# Substitutions in a nanobody against a VOC family protein

The starting design is a nanobody (VHH) of 116 residues, and the model cannot place it with confidence on its target, a VOC family protein from Clostridiales bacterium. All structures and changes in binding described here are predicted, not measured.

Target sequence: MIEVYLSFNGNAAEAAAFYQQVFDAPEPYIMRFSDMPREEQEQTPPGAEDLVMYANVKTYAGDIMMSDMMPGTSVTPNEGVWITFSHEDLGRLRKHFDALAKDGEVIMPLEQTFFSKLYGQVKDKFGFYWMIMSPE

Starting design: EVQLVESGGGQVETGGSLRLSCQASGSLSRIIYMAWFRQRPGKEREFVATIYFFIPLTTYGSSVKGRFTISRDNAKSTVYLQMNSLKPEDTAVYYCYAKLEGSESWGQGTQVTVSS

Predicted structure:
Amino acid sequence: MIEVYLSFNGNAAEAAAFYQQVFDAPEPYIMRFSDMPREEQEQTPPGAEDLVMYANVKTYAGDIMMSDMMPGTSVTPNEGVWITFSHEDLGRLRKHFDALAKDGEVIMPLEQTFFSKLYGQVKDKFGFYWMIMSPE
Amino acid sequence: EVQLVESGGGQVETGGSLRLSCQASGSLSRIIYMAWFRQRPGKEREFVATIYFFIPLTTYGSSVKGRFTISRDNAKSTVYLQMNSLKPEDTAVYYCYAKLEGSESWGQGTQVTVSS
């Protein structure tokens, strides 16, 4: 199994809630440095207290794991990596595509192609690139 | 379920060194962090060190920083605590701890005794 692990610049908790909504997932598991016992929190690097140390959105199609970058570091997603969601239920594809596109950028509209009943491409509001498609 | 087994405890003179081991077994794929805690005679359990699995970070309690080092050997599913410059106040039962999604696991503990 290949699973997705995404890095964020301080907004991983927002992203977990977003992907939960996109995929109708159960409540995300979210652990911040501030959720640790008090003694351990005192040893947390300055500025990291509210950052997400680990989060997991358990979708029916697989887990989306996430964390925030430590203070002083950053990440910029790019089109070199695409997350592909494939499913036979066309209504489900439309729902997920439209939700992923909220505050994002539609790169290729979700529509029929020569190779698929529905295929589309979207850059979500966190900058991650998605292909949404039916298997046929 | 994760099972943790500590070893490497014993008696050592002040200023000496010991290395504790914690071998993990069971369902290991989603351990978020592992840690060492200790309980000194008559005291509450206290934090010693943490190693995070998804972030390249280790943290230490103020009383051990600079003297203790937490590390891991992934091939052996083992976390270590290297304890240097030991003091009588380091005498305690040392417990290995693992945090997973929605659960946690503790080892049985290993005794470290530092004599003067």

Residues are numbered sequentially along each chain, not by an antibody scheme. Target residues are always marked as such, and all others belong to the nanobody. Each step modifies the running best, initially the starting design.

## Step 1: Tyr33Trp/Phe54Ile

Problem: Tyr33 in CDR1 and Phe54 in CDR2 have no reliable contacts to begin with. Would the model prefer Tyr33Trp/Phe54Ile over the running best for engaging the target?

Solution: No, the starting design is predicted to bind better, and it stays. The variant's placement is also uncertain, so contacts cannot explain the result.

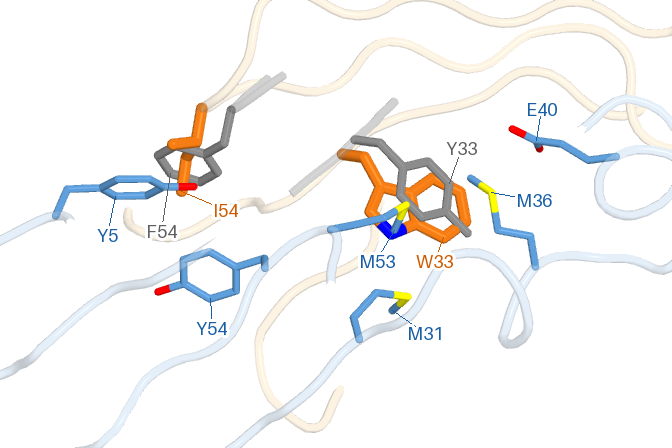
Tyr33Trp/Phe54Ile near target Tyr5, Met31, Glu40 and Tyr54, with old side chains gray, new ones orange and target residues blue. Only one of the repeated predictions is pictured each time, with dashes for its possible hydrogen bonds; some don't hold up in repeat predictions, and the text doesn't count them.

## Step 2: Tyr97Lys/Lys99Ala

Problem: The contacts of Tyr97 and Lys99 in CDR3 are likewise unknown. Would Tyr97Lys/Lys99Ala be a stronger or a weaker candidate for binding?

Solution: Stronger, by prediction, and it becomes the running best. The nanobody now has a defined placement, with Lys97 forming a salt bridge to Glu40 on a target helix. Ala99 makes no lasting contact. The new charge pair may help, as may shedding the long Lys99.

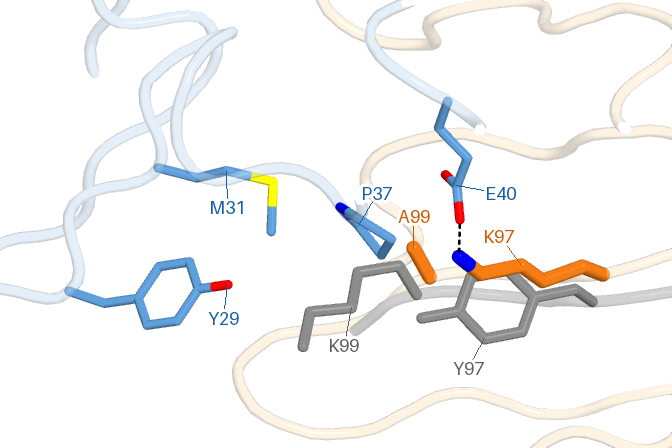
Tyr97Lys/Lys99Ala with target Tyr29, Met31, Pro37 and Glu40.

## Step 3: Phe54Tyr/Ile55Leu

Problem: In CDR2, Phe54 rests against target Tyr5 and Tyr54, and Ile55 against target Phe33. Should we expect Phe54Tyr/Ile55Leu to boost binding?

Solution: No, expect about the same, so the running best stands. Both positions keep their partners, while Tyr54 adds target Met65 and Leu55 adds target Met53. These conservative substitutions probably preserve much the same fit.

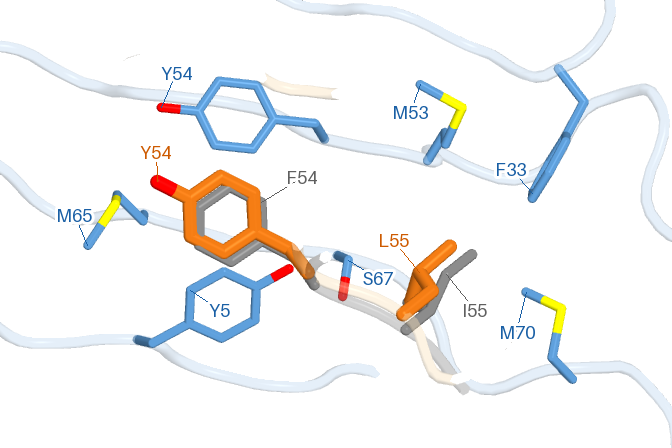
Phe54Tyr/Ile55Leu with target Tyr5, Phe33, Met53, Tyr54 and Met65.

## Step 4: Tyr52Phe/Ile55Val

Problem: Tyr52 in CDR2 lies against target Phe33, Met36 and Met53, and Ile55 shares target Phe33. Does Tyr52Phe/Ile55Val show enhanced predicted affinity?

Solution: No, it is comparable, and is not kept. Phe52 retains the same partners, suggesting that the hydroxyl contributes little. Val55 shifts to target Met70, while Ile32 and Tyr33 reach target Met31.

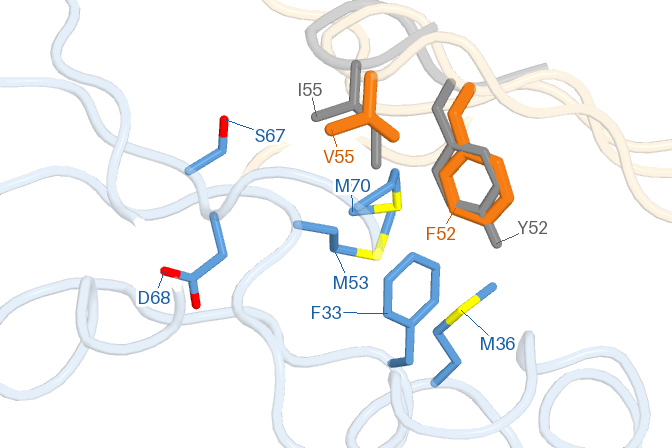
Tyr52Phe/Ile55Val with target Phe33, Met36, Met53 and Met70.

## Step 5: Tyr52Arg/Lys97Tyr

Problem: Tyr52 sits among target Phe33, Met36 and Met53, and Lys97 pairs with target Glu40. Would the model prefer Tyr52Arg/Lys97Tyr, which restores the original residue at 97?

Solution: Yes, it is predicted to bind better and becomes the running best. Arg52 touches target Met53 and hydrogen-bonds to its backbone, while Tyr97 meets target Pro37. CDR1 gains contacts with target Met31 and Met53, and Ile55 and Leu57 leave target Phe33. The nanobody seems to settle closer to the target's strands, though neither substitution can be credited alone.

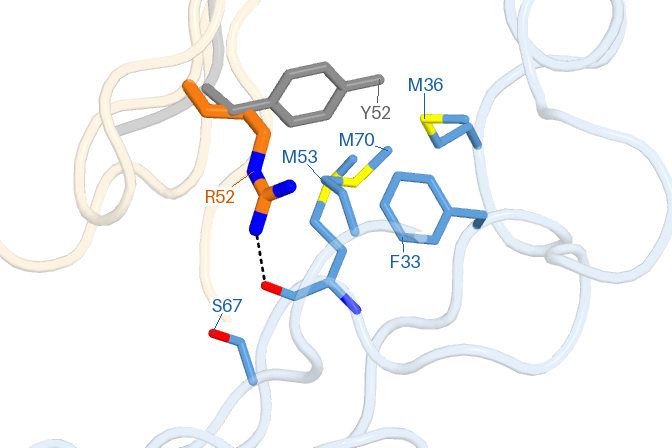
Tyr52Arg with target Phe33, Met36 and Met53.

## Step 6: Arg30Tyr/Ile32Ala

Problem: In CDR1, Arg30 forms salt bridges with target Glu3 and Asp63 and touches target Met65, close to the like charge of target Lys58. Ile32 nestles among target Tyr29, Met31, Met53 and Tyr54. Is Arg30Tyr/Ile32Ala a stronger or a weaker candidate?

Solution: Weaker, the model suggests, and it is set aside. Tyr30 holds no stable contact, and Ala32 keeps only target Met31. Ala99 also reaches that methionine, but apparently cannot make up for the lost charge pairing and hydrophobic bulk.

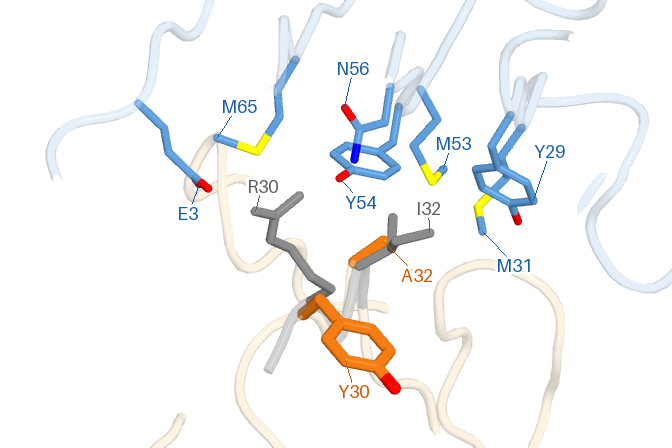
Arg30Tyr/Ile32Ala with target Glu3, Tyr29, Met31, Met53 and Tyr54.

## Step 7: Ile31Phe

Problem: Ile31 in CDR1 has no persistent contact with the target. Should we expect Ile31Phe to boost binding?

Solution: Yes, a boost is predicted, and Phe31 is carried forward. It has no persistent contact either, so the interface offers no direct explanation. An effect on loop shape is possible.

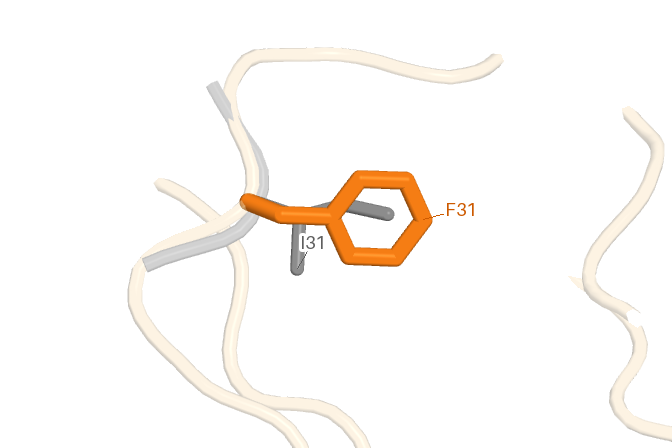
Ile31Phe, with no target residue close enough to be drawn.

## Step 8: Thr50Asn/Phe54Tyr

Problem: In CDR2, Thr50 touches and hydrogen-bonds to target Glu40, while Phe54 lies against target Tyr5, Tyr54 and Met65. Does Thr50Asn/Phe54Tyr show enhanced predicted affinity?

Solution: Yes, enhanced, and both substitutions join the running best. Asn50 keeps the hydrogen bond and Tyr54 keeps the same neighbors. The amide may suit the carboxylate better, but the contacts reveal no clear cause.

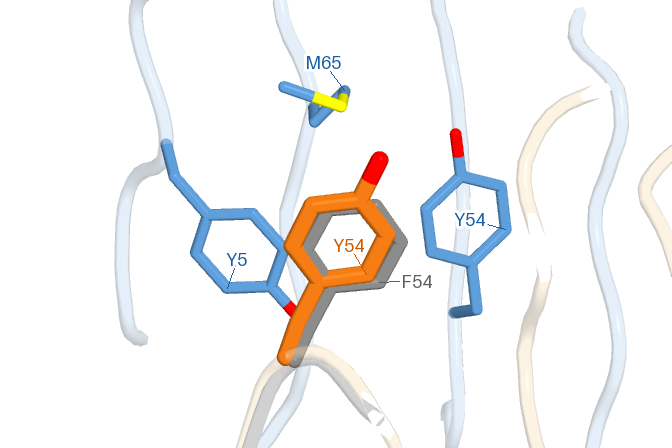
Phe54Tyr with target Tyr5, Tyr54 and Met65.

## Step 9: Arg52Phe

Problem: Arg52 hydrogen-bonds to the backbone of target Met53. Would the model prefer Arg52Phe over the running best?

Solution: No, the running best is predicted to bind better and stays. Phe52 contacts target Phe33, Met36 and Met53 but cannot donate the hydrogen bond. Ile55 and Leu57 return to target Phe33, and framework Arg45 loses its salt bridge to target Glu39. The added hydrophobic contact seems a poor exchange.

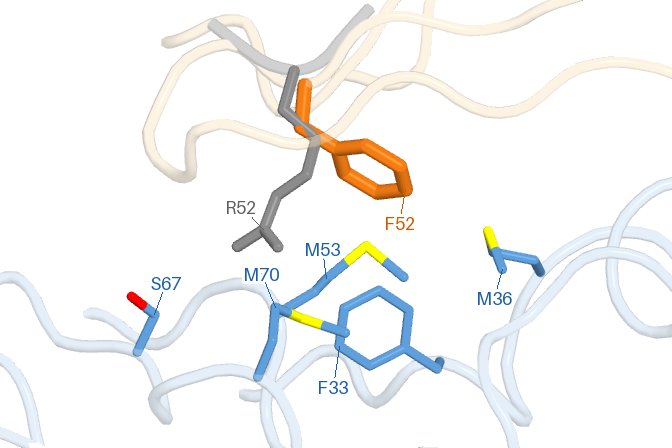
Arg52Phe with target Phe33, Met36 and Met53.

## Step 10: Arg52Lys

Problem: Arg52, bonded to the target Met53 backbone, now gives way to another positive residue. Is Arg52Lys a stronger or a weaker candidate?

Solution: Weaker, by prediction, so Arg52 remains. Lys52 touches target Met53 without the hydrogen bond, and framework Trp106 loses target Pro37. The reach and geometry of arginine's guanidinium group probably matter more than charge alone.

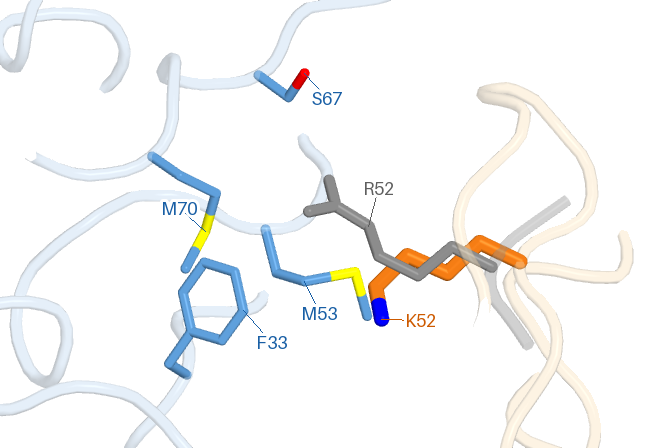
Arg52Lys with target Phe33, Met53 and Met70.

## Step 11: Arg30Lys/Glu101Tyr

Problem: Arg30 pairs with target Glu3 and Asp63. Glu101 in CDR3 touches target Tyr29, hydrogen-bonds to target Tyr54 and Asn56, and forms a salt bridge with target Lys58. Should we expect Arg30Lys/Glu101Tyr to boost binding?

Solution: No, expect a steep decline, and the pair is dropped. Lys30 makes no stable contact. Tyr101 lies against target Tyr29, Asn56 and Lys58 without the polar bonds. A new hydrogen bond from the Gly102 backbone to target Tyr29 apparently cannot replace that network.

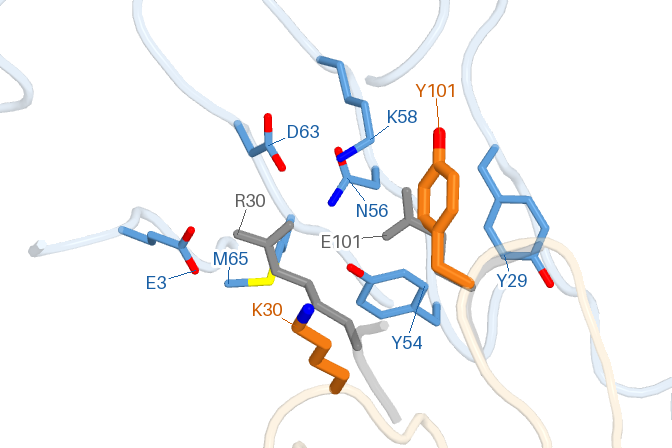
Arg30Lys/Glu101Tyr with target Glu3, Tyr54, Asn56, Lys58 and Asp63.

## Step 12: Arg30Lys

Problem: Arg30, the partner of target Glu3, Asp63 and Met65, is now replaced on its own. Does Arg30Lys show enhanced predicted affinity?

Solution: No, it is comparable, and Arg30 stays. Lys30 keeps both salt bridges, so either positive residue seems to serve. This points to Glu101Tyr, alone or through its effect on Lys30, as the cause of the decline in step 11.

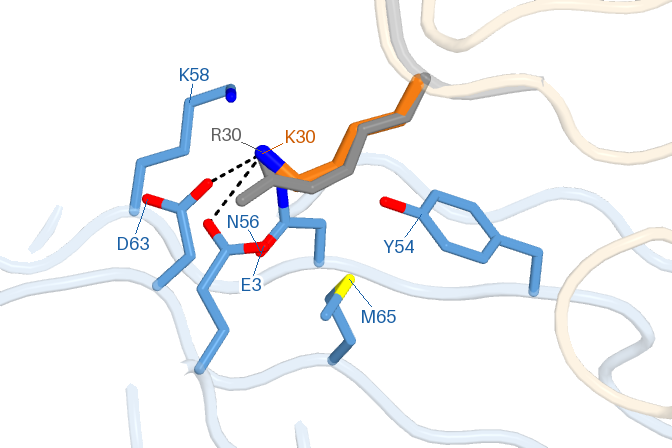
Arg30Lys with target Glu3, Lys58, Asp63 and Met65.

## Step 13: Ile32Arg

Problem: Ile32 sits among target Tyr29, Met31, Met53 and Tyr54. Would the model prefer Ile32Arg over the running best?

Solution: No, the running best is predicted to bind far better and is retained. Arg32 keeps only target Met31 and Tyr54, hydrogen-bonding to the latter, and nearby Arg30 loses both salt bridges. A long, charged side chain probably fits this hydrophobic patch badly and disturbs CDR1.

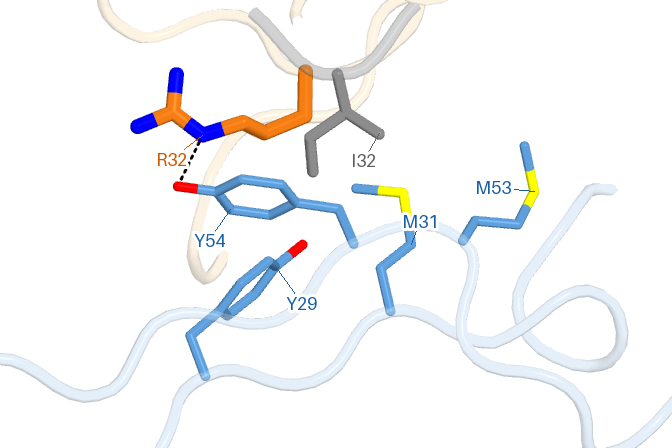
Ile32Arg with target Tyr29, Met31, Met53 and Tyr54.

## Step 14: Ile55Asp

Problem: Ile55 now leans on Tyr5 in a target strand. Is Ile55Asp a stronger or a weaker candidate?

Solution: Weaker, the model suggests, so Ile55 stays. Asp55 finds no lasting partner. A carboxylate is costly to remove from water and probably gains little beside an aromatic ring.

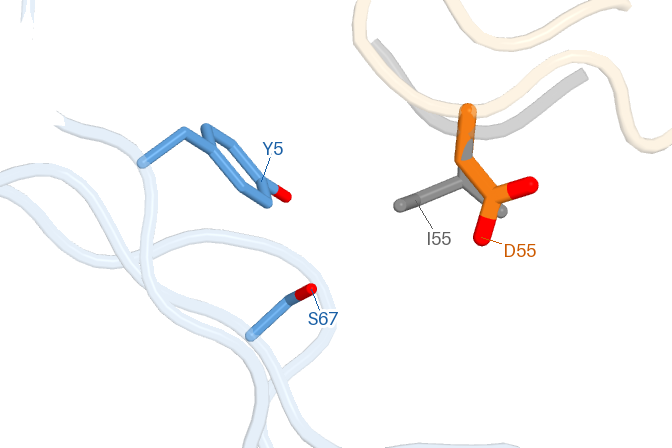
Ile55Asp with target Tyr5 and Ser67.

## Step 15: Asn50Asp/Arg52Tyr

Problem: Asn50 hydrogen-bonds to target Glu40, and Arg52 to the target Met53 backbone. Should we expect Asn50Asp/Arg52Tyr to boost binding?

Solution: No, expect a decline, and neither is kept. Both new residues engage target Arg38, Asp50 by a salt bridge and Tyr52 by a hydrogen bond, and Tyr52 also touches target Phe33 and Met53. However, both original bonds disappear, and Tyr33 loses target Met31 and Glu40. Asp50 may repel that glutamate.

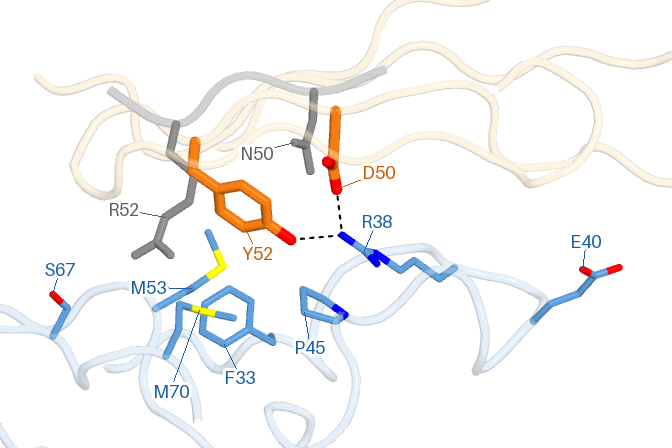
Asn50Asp/Arg52Tyr with target Phe33, Arg38, Glu40 and Met53.

## Step 16: Asn50Pro/Arg52Lys

Problem: The same two residues, bonded to target Glu40 and Met53, are replaced differently. Does Asn50Pro/Arg52Lys show enhanced predicted affinity?

Solution: No, it is greatly diminished, and the running best stands. Neither new residue holds a contact, and the nanobody's Tyr54 leaves target Tyr5. The decline exceeds that of Arg52Lys alone, probably because proline cannot donate a hydrogen bond and may distort the start of CDR2.

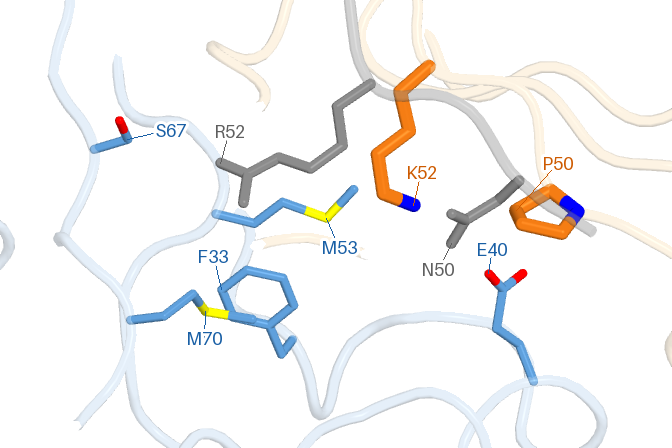
Asn50Pro/Arg52Lys with target Phe33, Glu40 and Met53.

## Step 17: Tyr33Trp/Ile55Val

Problem: Tyr33 contacts target Met31, Met36 and Met53 and hydrogen-bonds to target Glu40, while Ile55 rests on target Tyr5. Would the model prefer Tyr33Trp/Ile55Val?

Solution: No, the running best is predicted to bind better and remains. Trp33 adds target Pro37 but loses the hydrogen bond, and Val55 only grazes target Tyr5 and Ser67. Ala99 and Trp106 also lose contacts. Val55 was tolerated in step 4, which casts suspicion on the bulkier Trp33, although that was a different background.

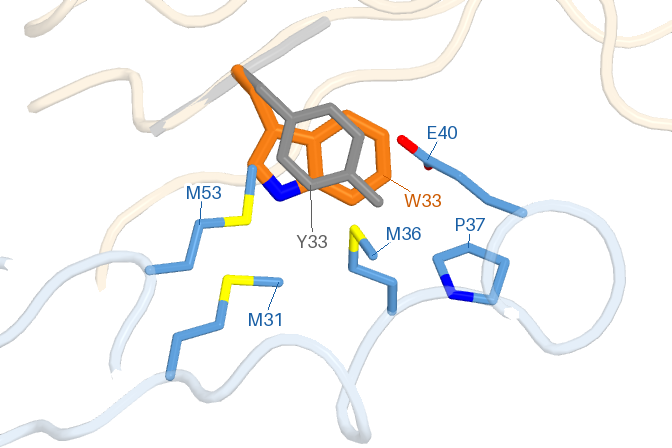
Tyr33Trp with target Met31, Met36, Pro37, Glu40 and Met53.

## Step 18: Thr59Gly/Tyr97Ala

Problem: Thr59 in CDR2 touches target Gln43, and Tyr97 lies against target Pro37. Is Thr59Gly/Tyr97Ala a stronger or a weaker candidate?

Solution: Much weaker, by prediction, and it is discarded. Neither small residue keeps a contact, and Arg30 loses target Asp63 and Met65. Removing both supports may let the whole nanobody shift.

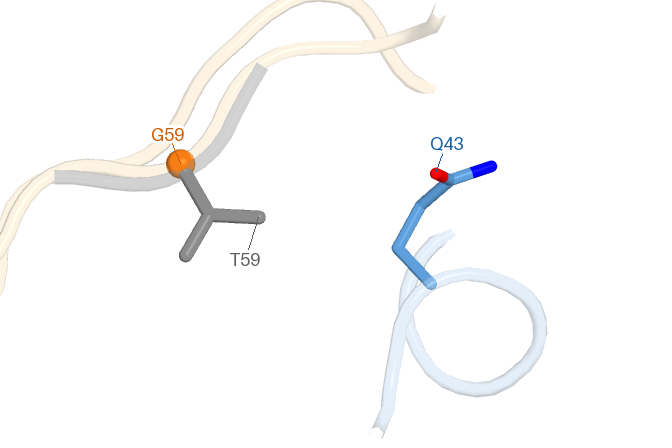
Thr59Gly with target Gln43.

## The best design and what the target favors

The overall best comes from step 8 and carries Ile31Phe/Thr50Asn/Tyr52Arg/Phe54Tyr/Lys99Ala. It has a confidently modelled interface and is predicted to bind far better than the start.

Final design: EVQLVESGGGQVETGGSLRLSCQASGSLSRFIYMAWFRQRPGKEREFVANIRFYIPLTTYGSSVKGRFTISRDNAKSTVYLQMNSLKPEDTAVYYCYAALEGSESWGQGTQVTVSS

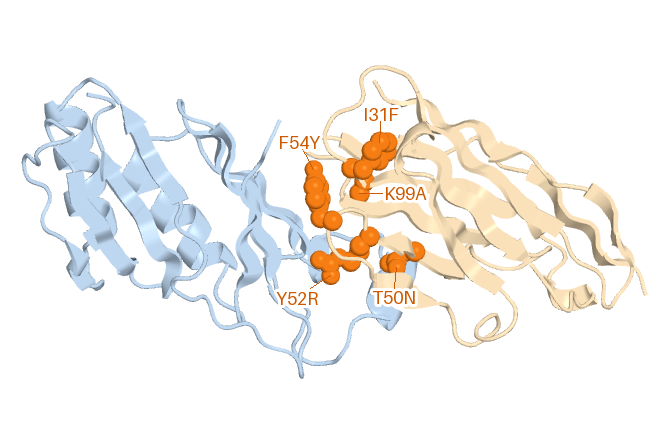
The whole final complex, with the target pale blue, the nanobody pale orange and side chains that differ from the start as orange spheres.

Along the target's strands, the predictions favor hydrophobic contacts flanked by complementary charges. Ile32 suits the patch around target Met31 and Met53, while an aromatic at 54 and a nonpolar residue at 55 cover target Tyr5. Arginine or lysine at 30 pairs with target Glu3 and Asp63, Glu101 with target Lys58, and Arg52 bonds to the target Met53 backbone.

Around the target's helix, they favor neutral hydrogen-bond donors, Tyr33 and Asn50, facing target Glu40. Tyr97 and Thr59 add support, as do framework Phe37, Arg45, Phe47 and Trp106, which were never varied. Phe31 is favored for reasons the contacts leave open, and Ala99 fits beside target Met31.

The predictions disfavor arginine at 32, aspartate at 55, and phenylalanine or lysine in place of Arg52. With less certainty, since these came in pairs, they also disfavor tyrosine at 30 or 101, tryptophan at 33, aspartate or proline at 50, and trimming the side chains at 32, 59 and 97.